# Editing a nanobody against a Natronorubrum DUF7344 protein

The nanobody covers a patch of strands and neighboring loops on its target, a DUF7344 domain-containing protein from Natronorubrum. This surface mixes charged side chains with exposed valine and methionine.

Target sequence: MAHDKSDGSSTDGGCELLSSVDGGTETYRRLGLLLDVLSNCHRRFALYYLLEHEVATVEELTQYLLREYQERPSLEHGGGDFDAVHTALVHGTLPKLAGAGIVEYDTRSQMVRYRRCYTELPPLLAACATLEGVSVSVD

Starting nanobody: QVQLVESGGGLVQAGGSLRLSCAASGFTVSEHIMAWYRQAPGKEREWVAAIAGPRGKTKYADSVKGRFTISRDNAKNTVYLQMNSLKPEDTAVYYCYVLRGNNYWGQGTQVTVSA

Structure prediction before any mutation:
Amino acid sequence: MAHDKSDGSSTDGGCELLSSVDGGTETYRRLGLLLDVLSNCHRRFALYYLLEHEVATVEELTQYLLREYQERPSLEHGGGDFDAVHTALVHGTLPKLAGAGIVEYDTRSQMVRYRRCYTELPPLLAACATLEGVSVSVD
Amino acid sequence: QVQLVESGGGLVQAGGSLRLSCAASGFTVSEHIMAWYRQAPGKEREWVAAIAGPRGKTKYADSVKGRFTISRDNAKNTVYLQMNSLKPEDTAVYYCYVLRGNNYWGQGTQVTVSA
């Protein structure tokens, strides 16, 4: 159970961006995946923070979401206080992003690292940020 | 191929210090979440400390805060764990770890703290 020694000549963790062929199934699958990711405000706001900072703790993400939501009272985020948002991040938001290959999420340390596996995601997220009045660094 | 090689373990008296090293190859340590875990006999493996990102953000388990420091040297592709004020309860095999799509572990290095 303890040690998992994998002899892999594999590339970095399945973070290969494959070129899509014109009209191919992968193009539509990738678009559907990214639009699904962007459909939820917890996921969008977590990614706004991670795109700028690259690494965060779950606590930092929770605090950021709460601050941004307080500035947007018309946003129906479904969250509540710190504990409610923190729970949603740990059990829903971050597992979903990790399963999509967009972040690495270490549940024990509660550290989260953004992966740049989808070159399409930053510009899509920037468009979302413009619509939501979120300032994101373009650096 | 991912390889993690720990060193620096040993026997030390309570109150003493040790510095563990984890030399990594096959990937760049600053591009991933790196961590130390430990496993005492008959117990489950537990997380100790982590370091991630280009600026080296760190986090520690409550049981080691203020006593242990994780750091890294990117030029040597090596992660360190400085362990101060050691207690008998710190006795364990210490494992280097990287989260890189999959979980990768070193072979471990024994730390023994005598009363």

All structures and binding effects here are computed and would need confirming by experiment. Each variant is built from, and compared with, the best design so far, called the reference. Edits are always to the binder, and numbering is sequential along each chain rather than by an antibody scheme.

## 1. CDR1 and CDR3

For methionine in place of Glu31, serine in place of Gly101 and proline in place of Tyr104, the prediction is a setback.

Met31 keeps the backbone hydrogen bond to target Arg113, but Ser101 loses glycine's backbone bond to target Glu104. Pro104 gives up a faint contact with target Ser10, and the binder shifts. Glycine may allow a loop shape that serine disfavors, though its role is not isolated.

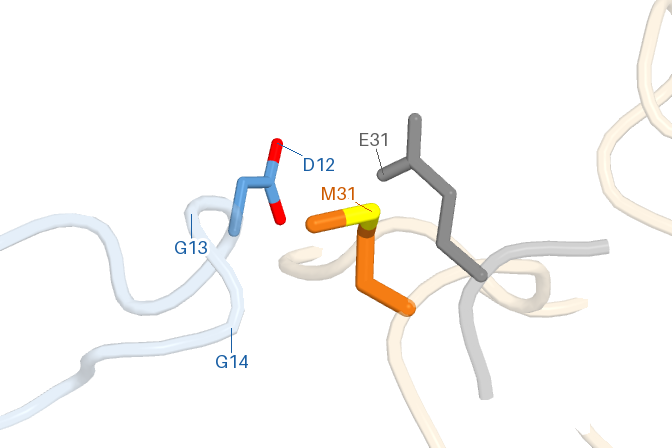
Methionine in place of Glu31 near target Asp12, Gly13 and Gly14, with the old side chain gray, the new orange and target residues blue. Each close-up shows one of several predicted models, with close polar atoms joined by dashes; some don't hold up in repeat predictions, and the text doesn't count them.

## 2. CDR2 and CDR3

With glutamate in place of Arg55 and histidine in place of Tyr104, predicted binding is about unchanged.

The old side chains only graze target His53 and Ser10, respectively, and neither replacement finds a lasting partner. Although the binder shifts, these positions appear peripheral. The reference stays.

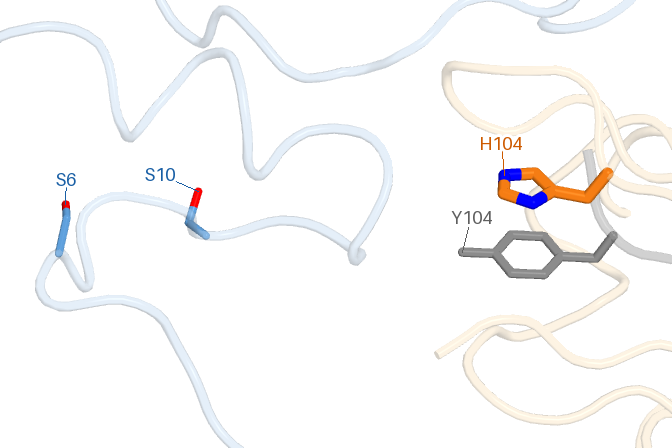
Histidine in place of Tyr104, with target Ser6 and Ser10.

## 3. All three CDRs

Glutamine in place of Glu31, glutamine in place of Ala50 and arginine in place of Leu99 push predicted binding sharply downward.

The variant cannot be placed reliably on the target. In the reference, Leu99 rests against target Glu104, Tyr105 and Asp106, while Ala50 sits near target Ser109 and Met111. Longer polar side chains may fit poorly at either site.

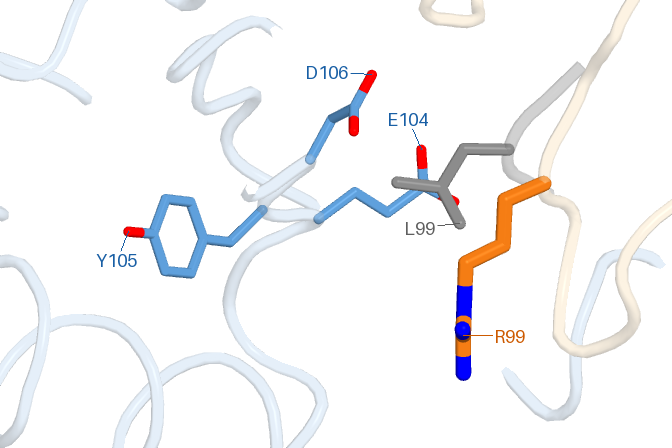
Arginine in place of Leu99, overlaid on the earlier design's pose, with target Glu104, Tyr105 and Asp106.

## 4. CDR3

Compared with the reference, the binder with isoleucine in place of Leu99, tyrosine in place of Arg100 and glycine in place of Asn102 shows a predicted gain in affinity.

Ile99 retains leucine's packing on target residues 104 to 106. Tyr100 trades a salt bridge with target Asp12 for packing against target Gly13. Position 102 has no persistent contact before or after, although glycine could ease the loop's turn. No edit can be credited alone, and all three enter the new reference.

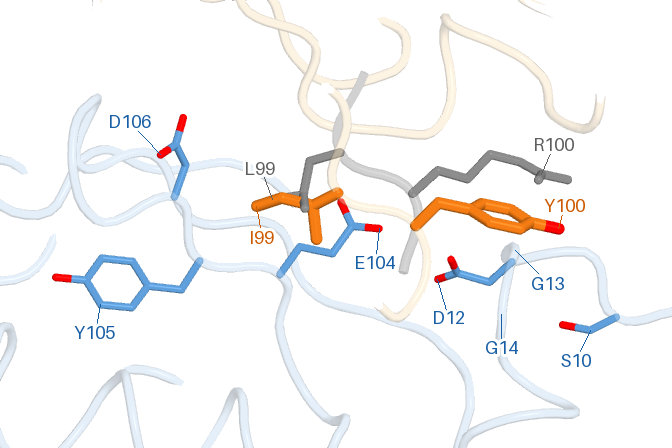
Isoleucine in place of Leu99 and tyrosine in place of Arg100, with target Asp12, Gly13 and residues 104 to 106.

## 5. CDR1 and CDR2

Modelling glutamine in place of Glu31, tyrosine in place of His32 and histidine in place of Pro54 suggests poorer binding.

Gln31 preserves the backbone bond to target Arg113. Tyr32 leans on that arginine but loses histidine's hydrogen bond to target Glu104. Binder Ile33 also loses its packing on Glu104, and binder Lys57 its packing on target Val55. These losses seem to outweigh new hydrogen bonds from His54 to target Glu54 and from binder Gly101 to target Glu104.

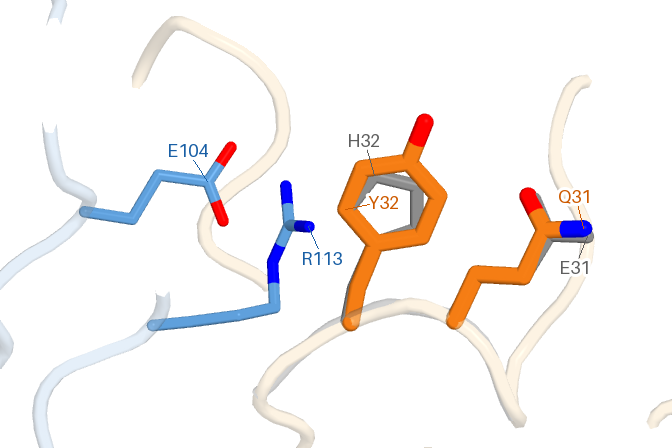
Tyrosine in place of His32 and glutamine in place of Glu31, with target Glu104 and Arg113 and the old binder overlaid on the new pose.

## 6. CDR3

The variant with lysine in place of Tyr100 and glutamate in place of Asn103 is expected to bind more strongly than the reference.

Lys100 exchanges packing on target Gly13 for a salt bridge with target Asp12, and binder Ile33 gains packing on target Asp106. Glu103, like the asparagine, has no stable partner here. The charge pairing may help, but the two edits are not separated. Both are carried forward.

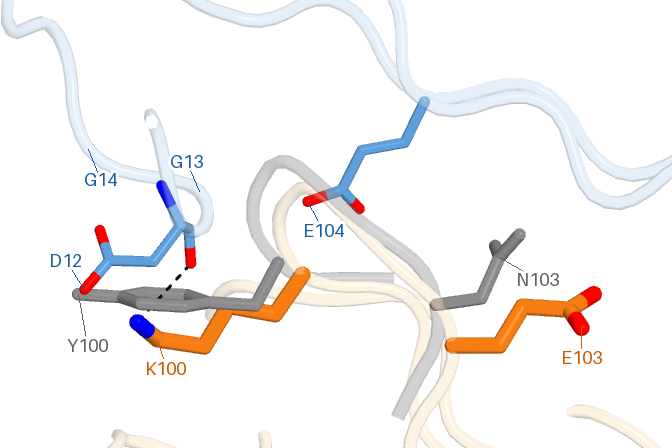
Lysine in place of Tyr100 and glutamate in place of Asn103, with target Asp12, Gly13, Gly14 and Glu104.

## 7. CDR2 and CDR3

Leucine in place of Lys59, histidine in place of Tyr97 and arginine in place of Lys100 amount to a predicted setback.

Leu59 still packs on target Thr57 and Met111, but lacks the amine that bonded to the backbone of target Ser109. The smaller His97 only brushes target Asp106, where tyrosine packed, and Arg100 misses the salt bridge with target Asp12. Any of these losses could contribute.

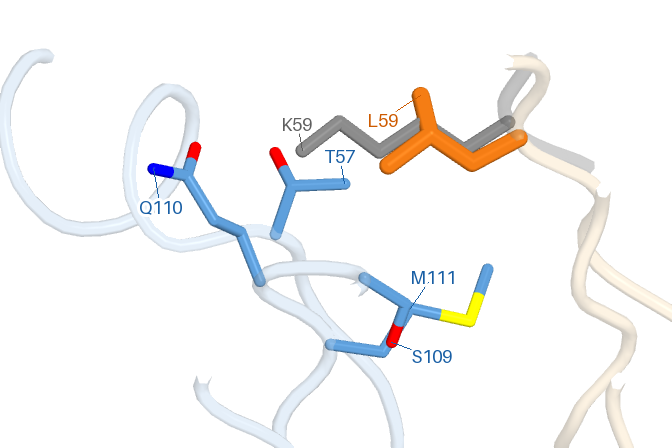
Leucine in place of Lys59, with target Thr57, Ser109, Gln110 and Met111.

## 8. CDR2

With valine in place of Ala50 and leucine in place of Gly53, computed binding is greatly weakened.

Val50 adds target Ser109 to alanine's contact with target Met111, while Leu53, like glycine, makes only glancing contact around target Val55. Meanwhile, binder Ile33 loses its packing on target Asp106, and binder Lys59 its packing on Met111. The added bulk probably displaces useful neighbors.

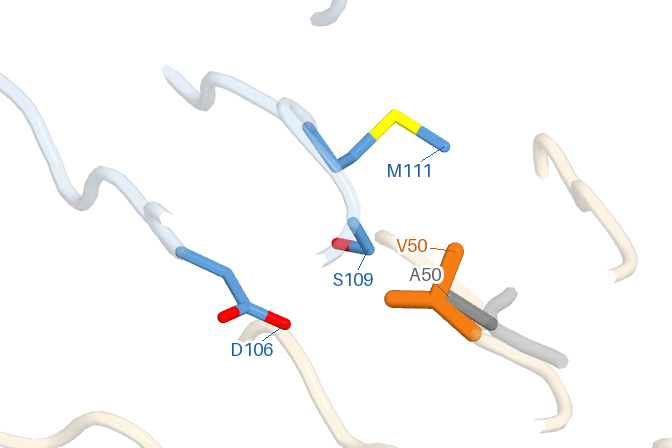
Valine in place of Ala50, with target Asp106, Ser109 and Met111.

## 9. CDR2 and CDR3

Arginine in place of Gly53 and isoleucine in place of Gly101 send predicted binding steeply downward.

No dependable binding arrangement emerges. In the reference, Gly53 skims target Val55 and Gly101 skims target residues 11 to 13. Such light contact need not mean spare room: these glycines may permit a close approach or backbone angles that other residues resist.

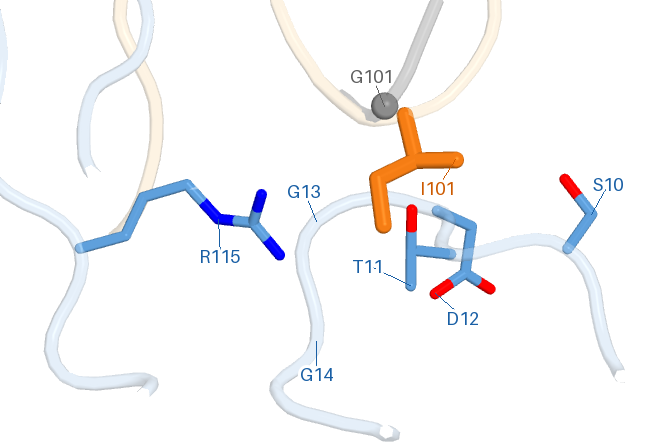
Isoleucine in place of Gly101, overlaid on the earlier design's pose, with target residues 10 to 14 and Arg115.

## 10. CDR1 and CDR3

Relative to the reference, the binder with tyrosine in place of His32, leucine in place of Ile33 and asparagine in place of Gly101 shows a large predicted loss of affinity.

Its position on the target is uncertain, so new contacts cannot be read. In the reference, His32 and the Ile33 backbone both bond to target Glu104, and Ile33 packs against target Glu104, Asp106 and residues 111 to 113. Leucine's different branching could disturb that fit, though the other edits may be responsible.

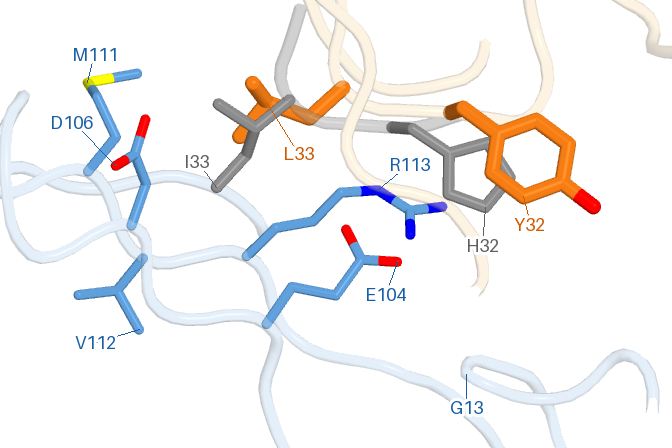
Leucine in place of Ile33 and tyrosine in place of His32, with target Glu104, Asp106 and residues 111 to 113.

## 11. CDR2 and CDR3

Modelling tryptophan in place of Lys57 and leucine in place of Gly101 suggests far poorer binding.

The complex again has no trustworthy geometry. Lys57 lays its carbon chain on target Val55 and Met111 and forms a salt bridge with target Glu60. Tryptophan cannot supply that charge, but the accompanying loss of Gly101 could equally explain the result.

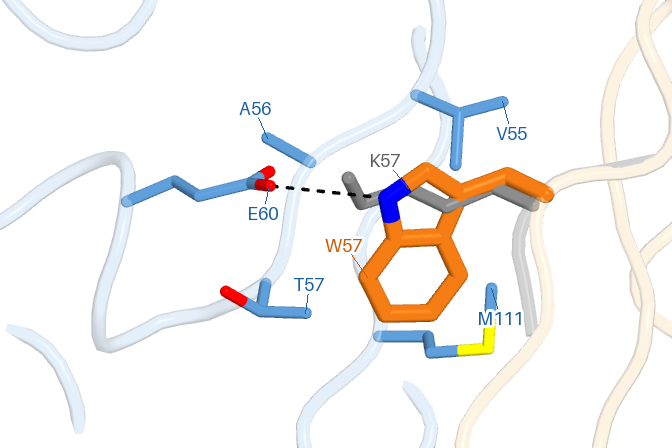
Tryptophan in place of Lys57, with target Val55, Thr57, Glu60 and Met111.

## 12. CDR3

The variant with leucine in place of Ile99 and arginine in place of Lys100 is predicted to bind about as strongly as the reference.

Leu99 extends packing from target Glu104 to Tyr105 and Asp106. Arg100 gives up the bridge to target Asp12, and binder Ile33 loses its backbone bond to Glu104. The changes may offset one another, and neither edit is kept.

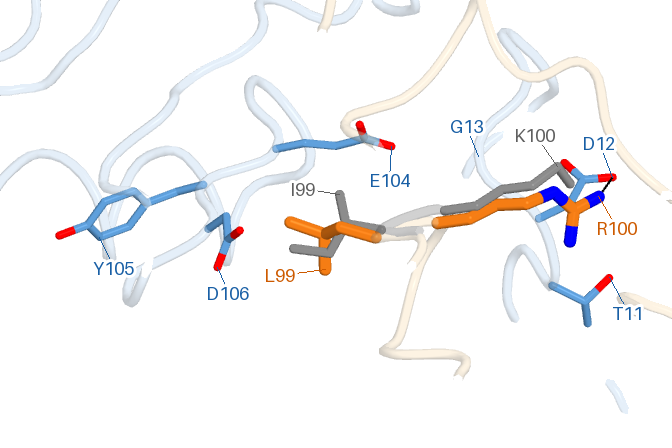
Leucine in place of Ile99 and arginine in place of Lys100, with target residues 11 to 13 and 104 to 106.

## 13. CDR2

For tyrosine in place of Lys57, the prediction is a neutral change.

Tyrosine keeps the packing on target Val55 and Met111, adds target Thr57, and replaces the salt bridge to target Glu60 with a hydrogen bond. This lone edit suggests that a nonpolar body with a hydrogen-bonding tip suffices, even without charge. The reference retains lysine.

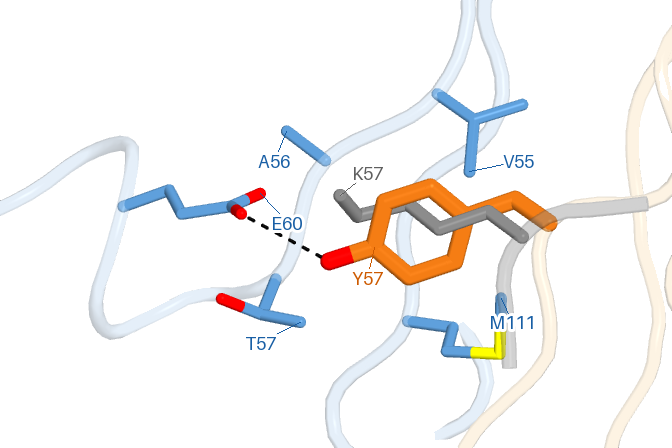
Tyrosine in place of Lys57, with target Val55, Thr57, Glu60 and Met111.

## 14. CDR2 and CDR3

With leucine in place of Ala50, histidine in place of Lys57 and glutamate in place of Tyr97, predicted binding is much weaker.

The binder cannot be positioned with any certainty, so explanations are tentative. Leu50 may crowd target Met111, His57 may fall short of target Glu60, and Glu97 would bring negative charge to where tyrosine packed on the acidic target Asp106.

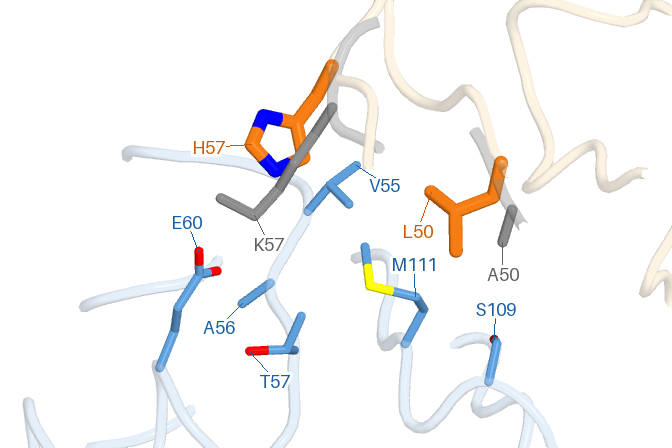
Histidine in place of Lys57 and leucine in place of Ala50, with target Val55, Glu60, Ser109 and Met111.

## 15. CDR2 and CDR3

Tyrosine in place of Lys57 and methionine in place of Lys100 leave predicted binding essentially where it is.

Tyr57 again packs on target Val55, Thr57 and Met111 and bonds to target Glu60. Uncharged Met100 loses the bridge to target Asp12, while binder Ile33 and Ile99 lose packing on target Asp106 and Glu104, respectively. The contacts do not explain why this costs so little, but the bridge appears dispensable. The reference stands.

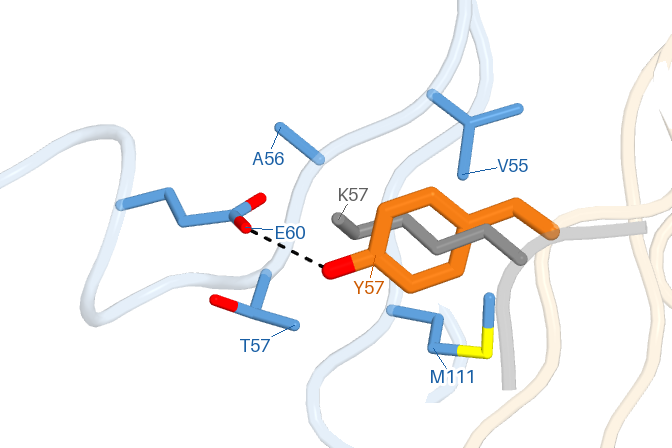
Tyrosine in place of Lys57, with target residues 55 to 57, Glu60 and Met111.

## 16. CDR2

Compared with the reference, the binder with arginine in place of Pro54 shows a predicted gain in affinity.

Proline's packing against target Glu54 gives way to a backbone hydrogen bond with that residue. Removing the ring frees a backbone NH and relaxes the loop, and positive charge may suit this acidic edge, although no salt bridge appears. The gain belongs to this single edit, which is kept.

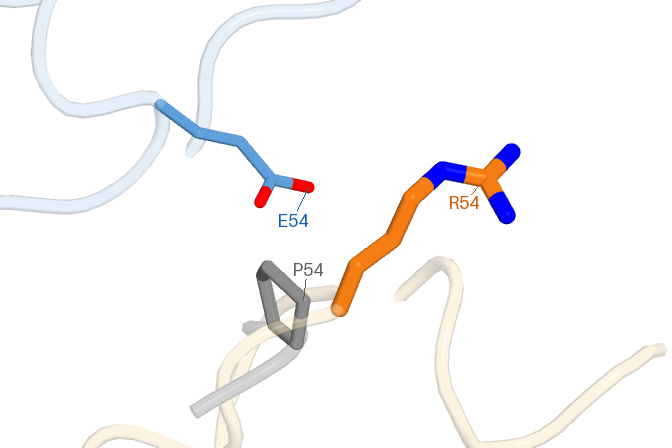
Arginine in place of Pro54, with target Glu54.

## The resulting design

The best design overall carries Arg54, Ile99, Lys100, Gly102 and Glu103, and is predicted to bind far better than the starting nanobody.

Final sequence: QVQLVESGGGLVQAGGSLRLSCAASGFTVSEHIMAWYRQAPGKEREWVAAIAGRRGKTKYADSVKGRFTISRDNAKNTVYLQMNSLKPEDTAVYYCYVIKGGEYWGQGTQVTVSA

Its interface is modelled with confidence. Here binder Glu103 forms a salt bridge with target Arg108, while the bridge from Lys100 to target Asp12 is no longer evident.

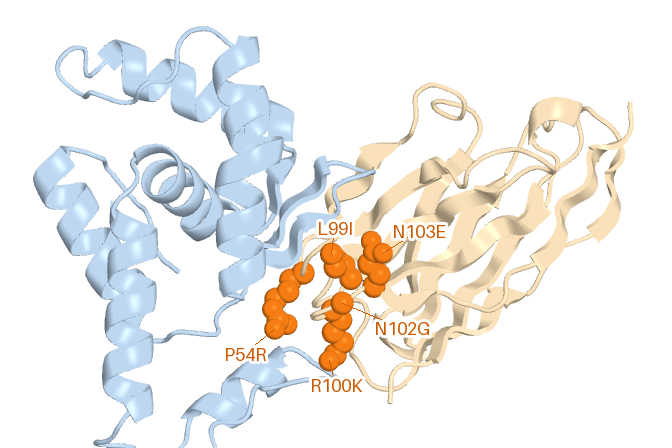
The whole final complex, target pale blue and binder pale orange, with side chains that differ from the start as orange spheres.

## What this target wants from a binder

The predictions favor close packing on the target's strands, edged by polar contacts. Binder Ile33 is central, lying across target Glu104, Asp106 and residues 111 to 113. His32 supplies a hydrogen bond to Glu104, Tyr97 packs on Asp106, and position 99 suits isoleucine or leucine. From the framework, Tyr37 bonds to target Asp106 and Trp47 rests on target Ser109.

Around target Val55 and Met111, the predictions favor Ala52 and long side chains with polar tips: lysine or tyrosine at 57 to reach target Glu60, and lysine at 59 to reach the backbone of target Ser109. Arginine is preferred to proline at 54. Position 100 is more forgiving.

Avoid enlarging binder Ala50, Gly53 or Gly101. Every variant that does so is predicted to bind worse, usually far worse, although none tests such an edit alone.